Substitutions in a nanobody against the ZO-3 SH3 domain

The target is the SH3 domain of tight junction protein ZO-3 from the dog, Canis lupus familiaris.

Target sequence: GDSFYIRTHFELEASPPSGLGFTRGDVFHVLDTLCPGPGPSGARGTHWLAVRMGRDLREQERGIIPNQSRAEQLA

Starting nanobody, numbered sequentially along the chain: QVQLVESGGGLVQAGGSLRLSCAASGFLDSDSPTGWYRQAPGKQRELVAAIMPGGVELYADFVEGRFTISRGNAKNTVYLQMNSLSVEDTAVYYCATLIEVSEGFDDMYWGQGTQVTVSS

Predicted complex (target, then binder):
């Protein structure tokens, strides 16, 4: 799928093992918008596979973050 | 080889504004993450702001809404609009861009820097 960048507008604590935490203003490189969500069903449509962008402009840890629809529910 | 040239620095009174420019000579793709960093005497260089492919902006916490990074129409120029400056903003400001030099490998290219001095 297509890749793009996003900036977060709210805070979320990490949700191990794969859920990335963030604070307002963090930037992620979204790699896959069709990623299975957390949990045994692996339901799609709630999360994105993404990589945190570091202050050195290099990619850091990879995980899942809420997609736009899910983020609107959480914000 | 990519070369970055900063301009727009100078002496400004506290509360004032400056606009820094970073111009690339050689090849620069708008898809490259590009940022402004600063270094004050005796301190480590720190990120001020960055702009990602697609225009997504990243700011250091100390910016607190005072600065805006943007990309120019020609896409080989990146700007930093600096408002409400204080003496703590005095530093040499550098632009830098991350360019893929081979598949899976990136290098950071740096400008020479432009001095910003904020007087009280």
């Amino acid at each position: 799928g297509d890749s793009f960048y996003i900036r977060t507008h709210f805070e979320l604590e990490a949700s191990p093992p794969s859920g990335l935490g963030f604070t307002r203003g963090d930037v992620f490189h979204v790699l896959d918008t069709l990623c299975p969500g957390p949990g045994p069903s692996g339901a799609r449509g709630t999360h994105w596979l993404a990589v945190r962008m570091g202050r050195d402009l290099r990619e850091q840890e990879r995980g899942i973050i809420p997609n736009q629809s899910r983020a609107e529910q959480l914000a | 080889q990519v070369q970055l040239v900063e301009s727009g620095g100078g002496l400004v009174q506290a509360g004032g504004s400056l606009r820094l420019s970073c111009a690339a000579s050689g090849f620069l793709d708008s898809d490259s993450p590009t940022g402004w960093y600063r270094q004050a005497p005796g301190k480590q260089r720190e990120l001020v702001a960055a702009i990602m492919p697609g225009g997504v902006e990243l700011y250091a916490d100390f910016v607190e809404g005072r600065f805006t990074i943007s990309r120019g129409n020609a896409k080989n120029t990146v700007y930093l609009q600096m408002n409400s400056l204080s003496v703590e903003d005095t530093a040499v400001y550098y632009c830098a861009t991350l360019i893929e030099v081979s598949e899976g490998f990136d290098d950071m290219y740096w400008g020479q820097g432009t001095q910003v001095t904020v007087s009280s």

Every structure and binding effect here is a computed prediction, and none has been measured.

With E57T in the binder's CDR2, the complex is predicted to form about as readily as with the starting design, our first baseline. Glu57 holds target Arg7 through a backbone hydrogen bond and a salt bridge. Threonine keeps the backbone bond and replaces the salt bridge with a hydrogen bond, while binder Met52 gains contact with target Met53. The negative charge therefore seems dispensable, but with no clear gain, Glu57 stays.

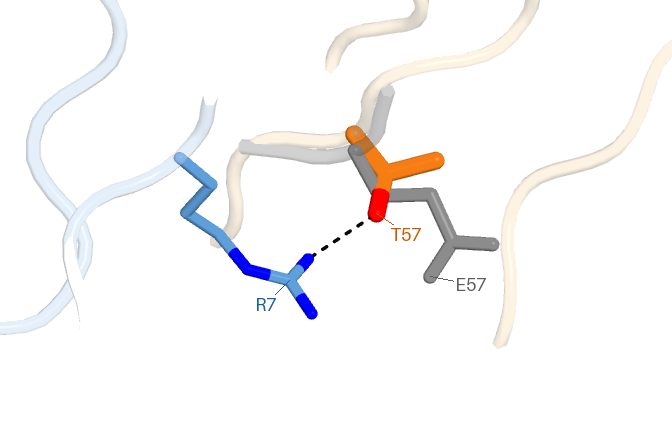
E57T beside target Arg7, with the old side chain in gray, the new one in orange and the target in blue. Here and below, any dashes link polar atoms that lie close in one sampled model; the text counts only contacts that most of the models share.

Predicted affinity decreases with E57L. Leucine's side chain can offer target Arg7 neither a salt bridge nor a hydrogen bond, and the variant has no reliable bound structure. Taken with the threonine result, this suggests that the arginine needs a suitable polar partner.

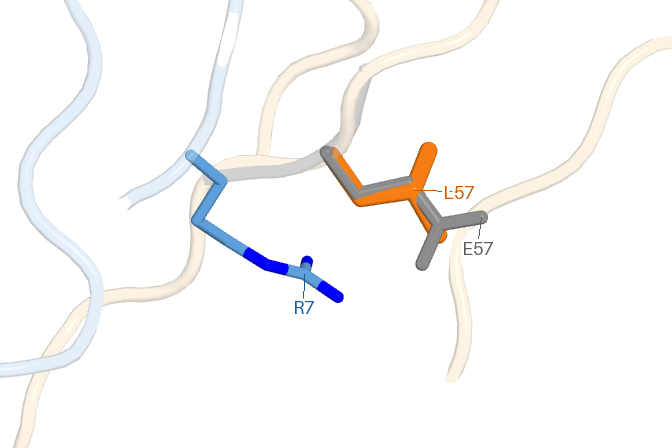
E57L next to target Arg7.

L58N, one position further along CDR2, is expected to underperform the baseline by a wide margin. Binder Leu58 rests against target Val27, on a strand. The variant cannot be placed with confidence, but a polar amide is plausibly a poor replacement for leucine against a nonpolar valine.

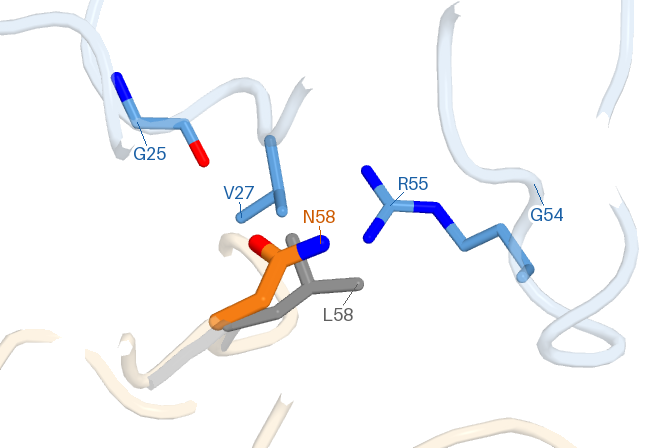
L58N laid onto the earlier design's pose, with target Gly25, Val27, Gly54 and Arg55.

With L58I, the modelled complex forms less readily. Isoleucine still touches target Val27, as leucine does, but nearby binder Val56 loses its contact with target Arg7. The two side chains are isomers, so shape is the likely issue: branching closer to the backbone may disturb how this stretch of CDR2 sits.

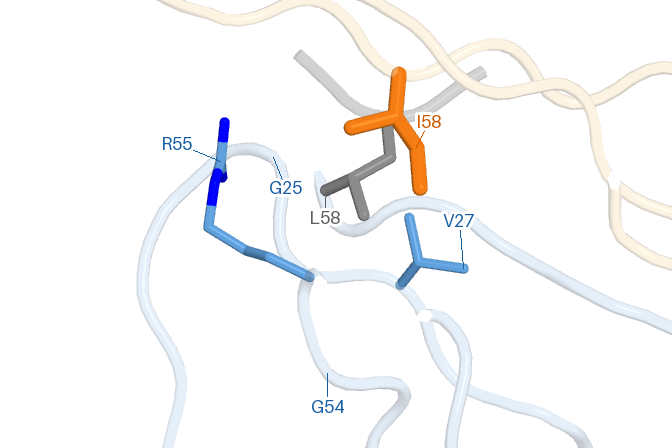
L58I among target Gly25, Val27, Gly54 and Arg55.

Computed affinity drops following V56Y, also in CDR2. Binder Val56 nestles against the target's strand residues Tyr5, Ile6, Arg7 and Val27. A tyrosine ring may be too large for that spot, although the variant's binding geometry is too uncertain to confirm a clash.

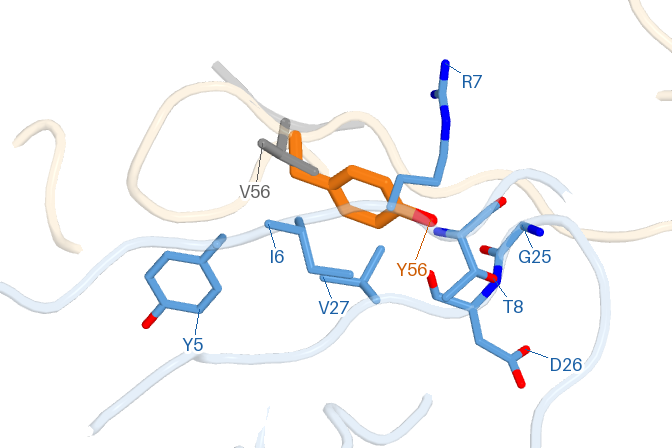
V56Y overlaid on the earlier design's pose, with target residues including Tyr5, Ile6, Arg7 and Val27.

F105Y, in CDR3, is predicted to roughly match the baseline. Neither phenylalanine nor tyrosine makes lasting contact with the target here, which probably explains why the extra hydroxyl matters so little. A backbone hydrogen bond appears between binder Tyr59 and target Arg55 without evident benefit, and the substitution is not kept.

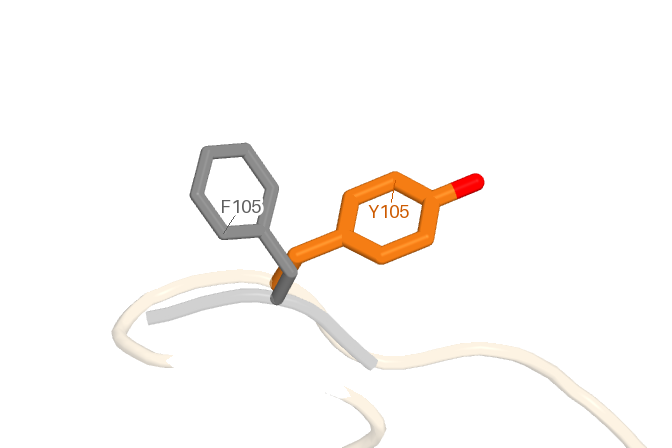
F105Y, with no target residue near enough to be drawn.

With M52T in CDR2, the complex is expected to form far less readily. Binder Met52 lays its long, flexible side chain against the ring of target Tyr5. No dependable arrangement emerges for the variant, but the shorter, more polar threonine presumably covers that surface less well.

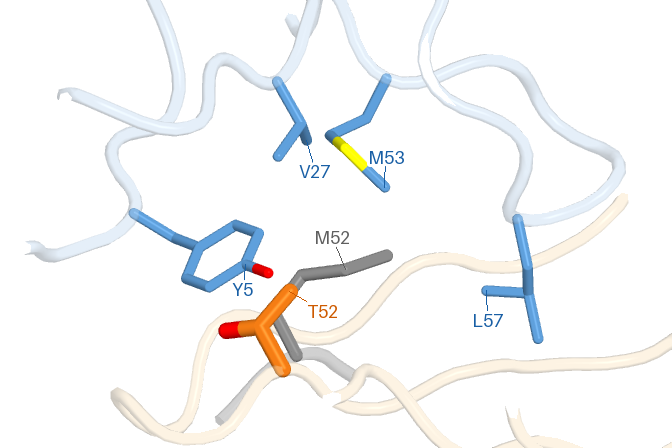
M52T with target Tyr5, Val27, Met53 and Leu57.

Predicted affinity falls sharply after L98W in CDR3. Binder Leu98 fits against Leu57 and Arg58 in a target loop. Tryptophan is also hydrophobic, so its bulk is the likelier problem, though the variant gives no trustworthy contacts to check this against.

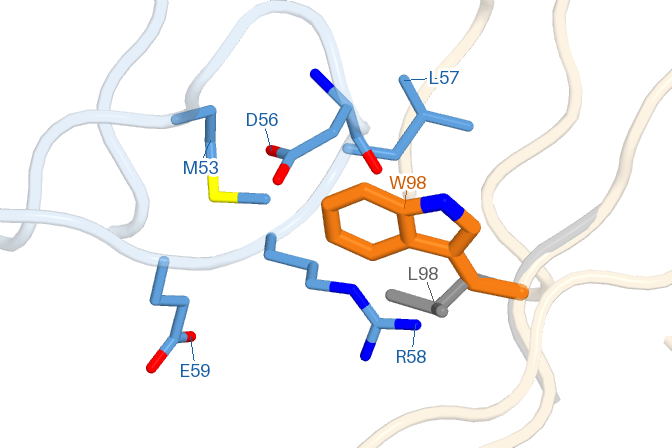
L98W laid onto the earlier design's pose, near target Met53, Asp56, Leu57, Arg58 and Glu59.

V56N underperforms the baseline in the predictions. Asparagine is much nearer to valine in size than tyrosine is, but it puts a polar amide where binder Val56 meets target Tyr5, Ile6, Arg7 and Val27. Its own contacts are unresolved. The result suggests that nonpolar character matters here as well as size.

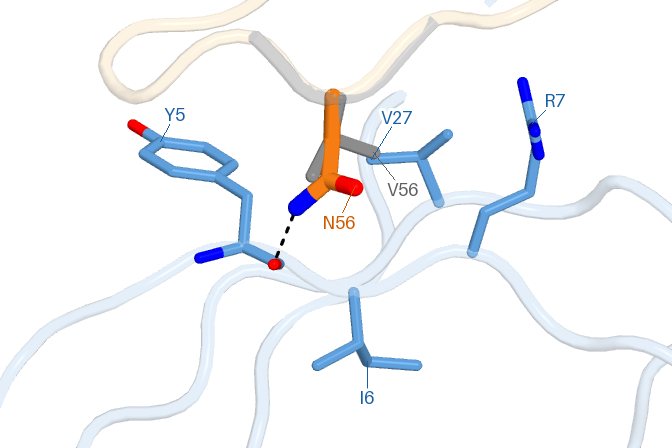
V56N facing target Tyr5, Ile6, Arg7 and Val27.

Upon M52D, the computed complex forms much less readily. The methionine that leans on target Tyr5 becomes a short, charged side chain, and the binder's placement becomes uncertain. Stripping water from a carboxylate is costly, and a largely nonpolar patch probably offers little in return.

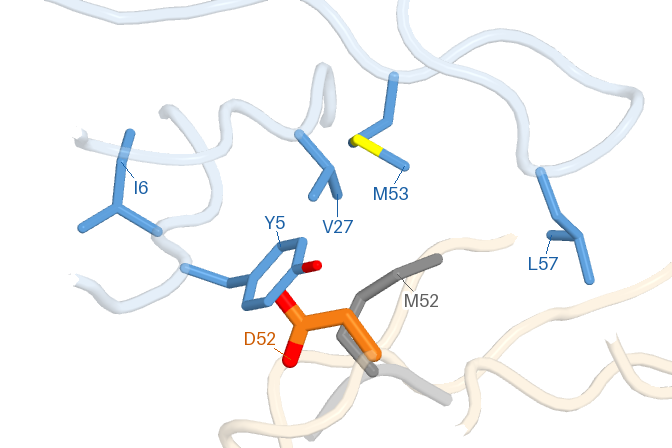
M52D overlaid on the earlier design's pose, with target Tyr5, Ile6, Val27, Met53 and Leu57.

Affinity is predicted to decrease steeply with P33M in CDR1. Binder Pro33 touches target Leu57, whereas the methionine variant has no well-defined binding mode. Methionine could in principle make a similar nonpolar contact, so the contacts do not explain this loss.

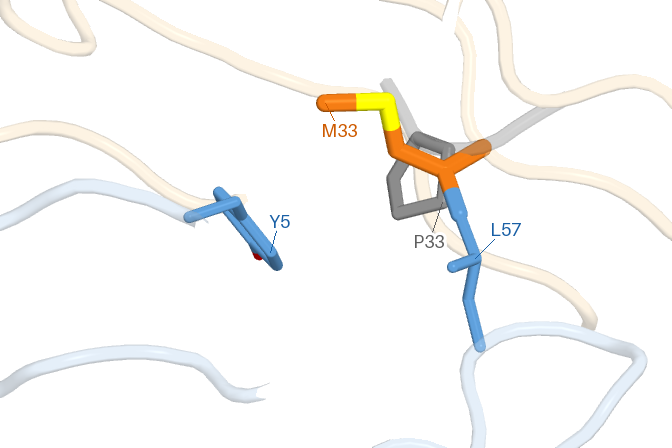
P33M near target Tyr5 and Leu57.

E57Y is expected to fall short of the baseline. It gives up the salt bridge from binder Glu57 to target Arg7, and no replacement contact can be assigned reliably. Tyrosine has a hydroxyl, as the tolerated threonine does, but carries it at the end of a large ring, perhaps in the wrong place for the arginine.

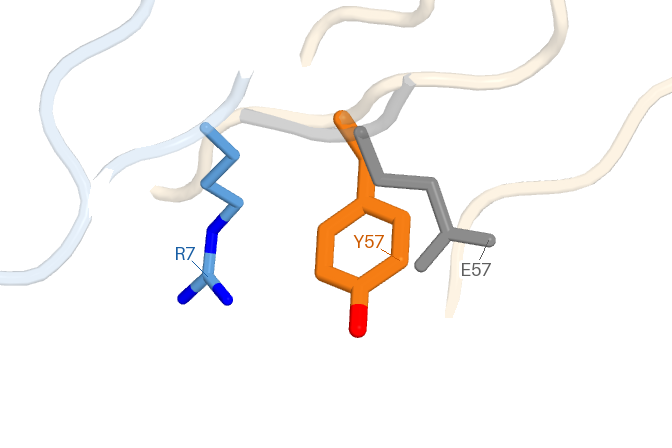
E57Y beside target Arg7.

With P53G in CDR2, the complex is predicted to form less readily. Binder Pro53 sits against target Tyr5, a common pairing of proline with an aromatic ring. Glycine removes that surface and frees the backbone. Either effect could contribute, and the modelled structure is too doubtful to separate them.

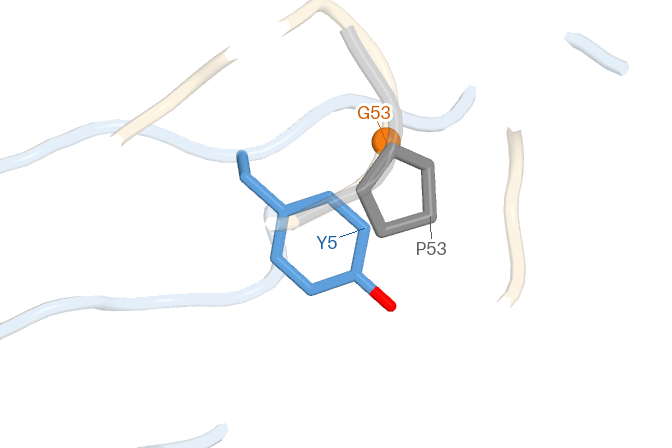
P53G next to target Tyr5.

Modelled affinity decreases greatly following P53I. Isoleucine has plenty of nonpolar surface to offer target Tyr5, yet the variant finds no convincing fit. Since both a smaller and a larger residue do worse, proline's compact ring and its restraint on the loop appear to be what count.

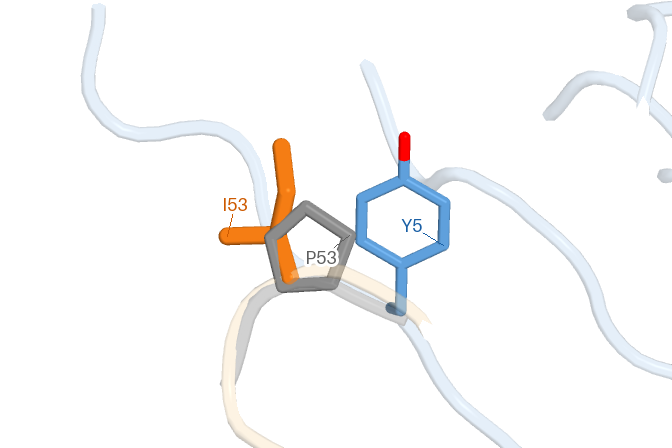
P53I next to target Tyr5.

P33R is predicted to outperform the baseline by a wide margin. Where binder Pro33 touches only target Leu57, arginine lies along target Met53 and Leu57, hydrogen bonds to target Tyr5 and the backbone of Leu57, and forms a salt bridge with target Glu59. Binder Met52 also gains contact with target Met53.

Arginine's hydrocarbon stem suits the nonpolar residues, while its charged tip can donate hydrogen bonds and pair with an acid. Methionine is long too and fares badly here, so the polar tip probably makes the difference. P33R is carried forward into the new baseline.

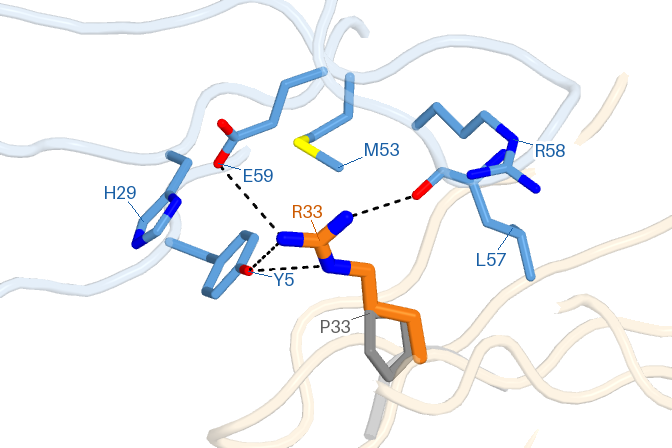
P33R among target Tyr5, His29, Met53, Leu57, Arg58 and Glu59.

When L58R is added to this baseline, the complex is expected to form far less readily. The leucine against target Val27 gives way to a long, positively charged side chain, and the bound arrangement becomes unreliable. As with asparagine, polar chemistry seems ill suited to this spot, and nearby target arginines might add repulsion.

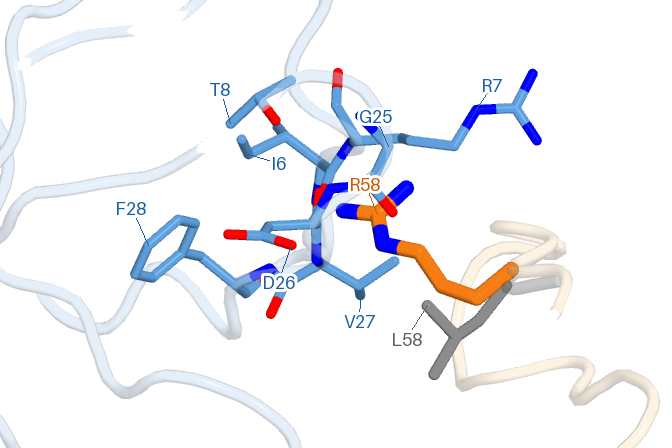
L58R laid onto the earlier design's pose, with target residues including Arg7, Asp26 and Val27.

Predicted affinity increases with M52F. In the baseline, binder Met52 contacts target Tyr5 and Met53. Phenylalanine keeps both and also reaches target Val27 and Leu57. Its broad, rigid ring appears to fill the hydrophobic patch between the target's strands and loop more completely, which fits the poor results for threonine and aspartate. M52F joins P33R in the baseline.

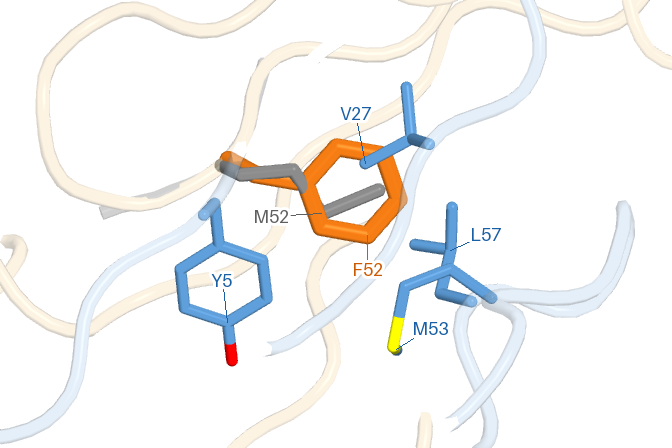
M52F with target Tyr5, Val27, Met53 and Leu57.

F52T falls far below this baseline in predicted binding. Threonine still touches target Tyr5 and Met53 but no longer reaches Val27 or Leu57. Binder Arg33 also loses its salt bridge to target Glu59, and its hydrogen bond to target Tyr5 gives way to simple packing. A new contact between binder Leu58 and target Met53 does not compensate. A large side chain at binder position 52 may thus both cover the patch and help hold Arg33 in place.

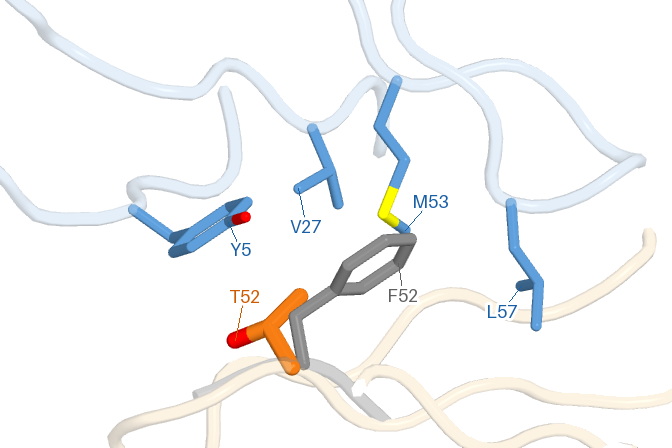
F52T with target Tyr5, Val27, Met53 and Leu57.

With V56M, the modelled complex forms far less readily. Methionine touches the same target residues as valine, namely Tyr5, Ile6, Arg7 and Val27, so the contacts alone do not account for the drop. A longer, more flexible chain may fit less snugly or cost more to immobilize. Binder Val56 stays.

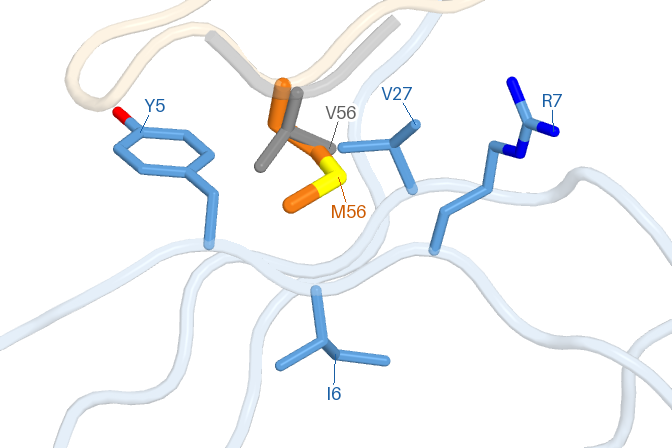
V56M facing target Tyr5, Ile6, Arg7 and Val27.

The best design overall is the starting nanobody with P33R and M52F. It is predicted to bind far better than the start, with moderate confidence in the modelled interface.

Final sequence: QVQLVESGGGLVQAGGSLRLSCAASGFLDSDSRTGWYRQAPGKQRELVAAIFPGGVELYADFVEGRFTISRGNAKNTVYLQMNSLSVEDTAVYYCATLIEVSEGFDDMYWGQGTQVTVSS

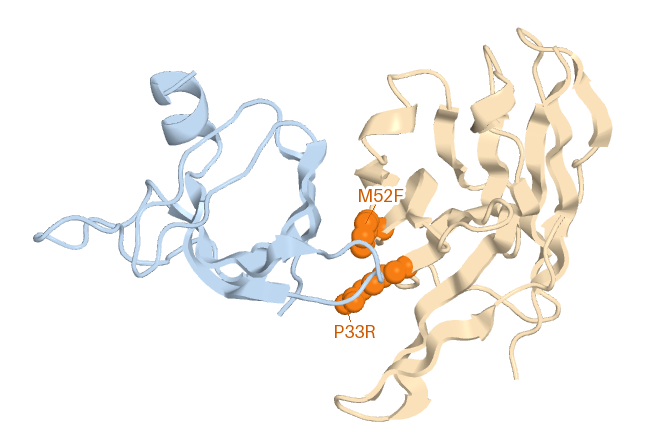
The whole final complex, with the target in pale blue, the binder in pale orange and the side chains from P33R and M52F as orange spheres.

For this target, the predictions favor a binder that covers the hydrophobic patch of target Tyr5, Val27, Met53 and Leu57 while pairing with the polar groups around it. At binder position 52 they favor a large nonpolar side chain, with phenylalanine the best of those tried. At binder position 33 they favor arginine, which lies along the patch and bonds to target Tyr5, Glu59 and the Leu57 backbone.

Around these, the preferred binder residues seem to be a matter of close fit: Pro53 against target Tyr5, compact Val56 against the strands, Leu58 against target Val27, and Leu98 against target Leu57 and Arg58. Binder position 57 does about equally well with glutamate or threonine as a partner for target Arg7. Binder framework residues Tyr37 and Leu47 meet target Arg55, and binder Met108 meets target Asp56 and Leu57, but no variant tests their importance.

On the binder, the predictions argue against short polar or acidic residues at 52, methionine at 33, glycine or isoleucine at 53, and leucine or tyrosine at 57. They also disfavor larger or more polar side chains at 56, polar or charged ones at 58, and tryptophan at 98. Hydrophobicity alone does not appear to be enough, since even exchanging Leu58 for isoleucine lowers predicted binding.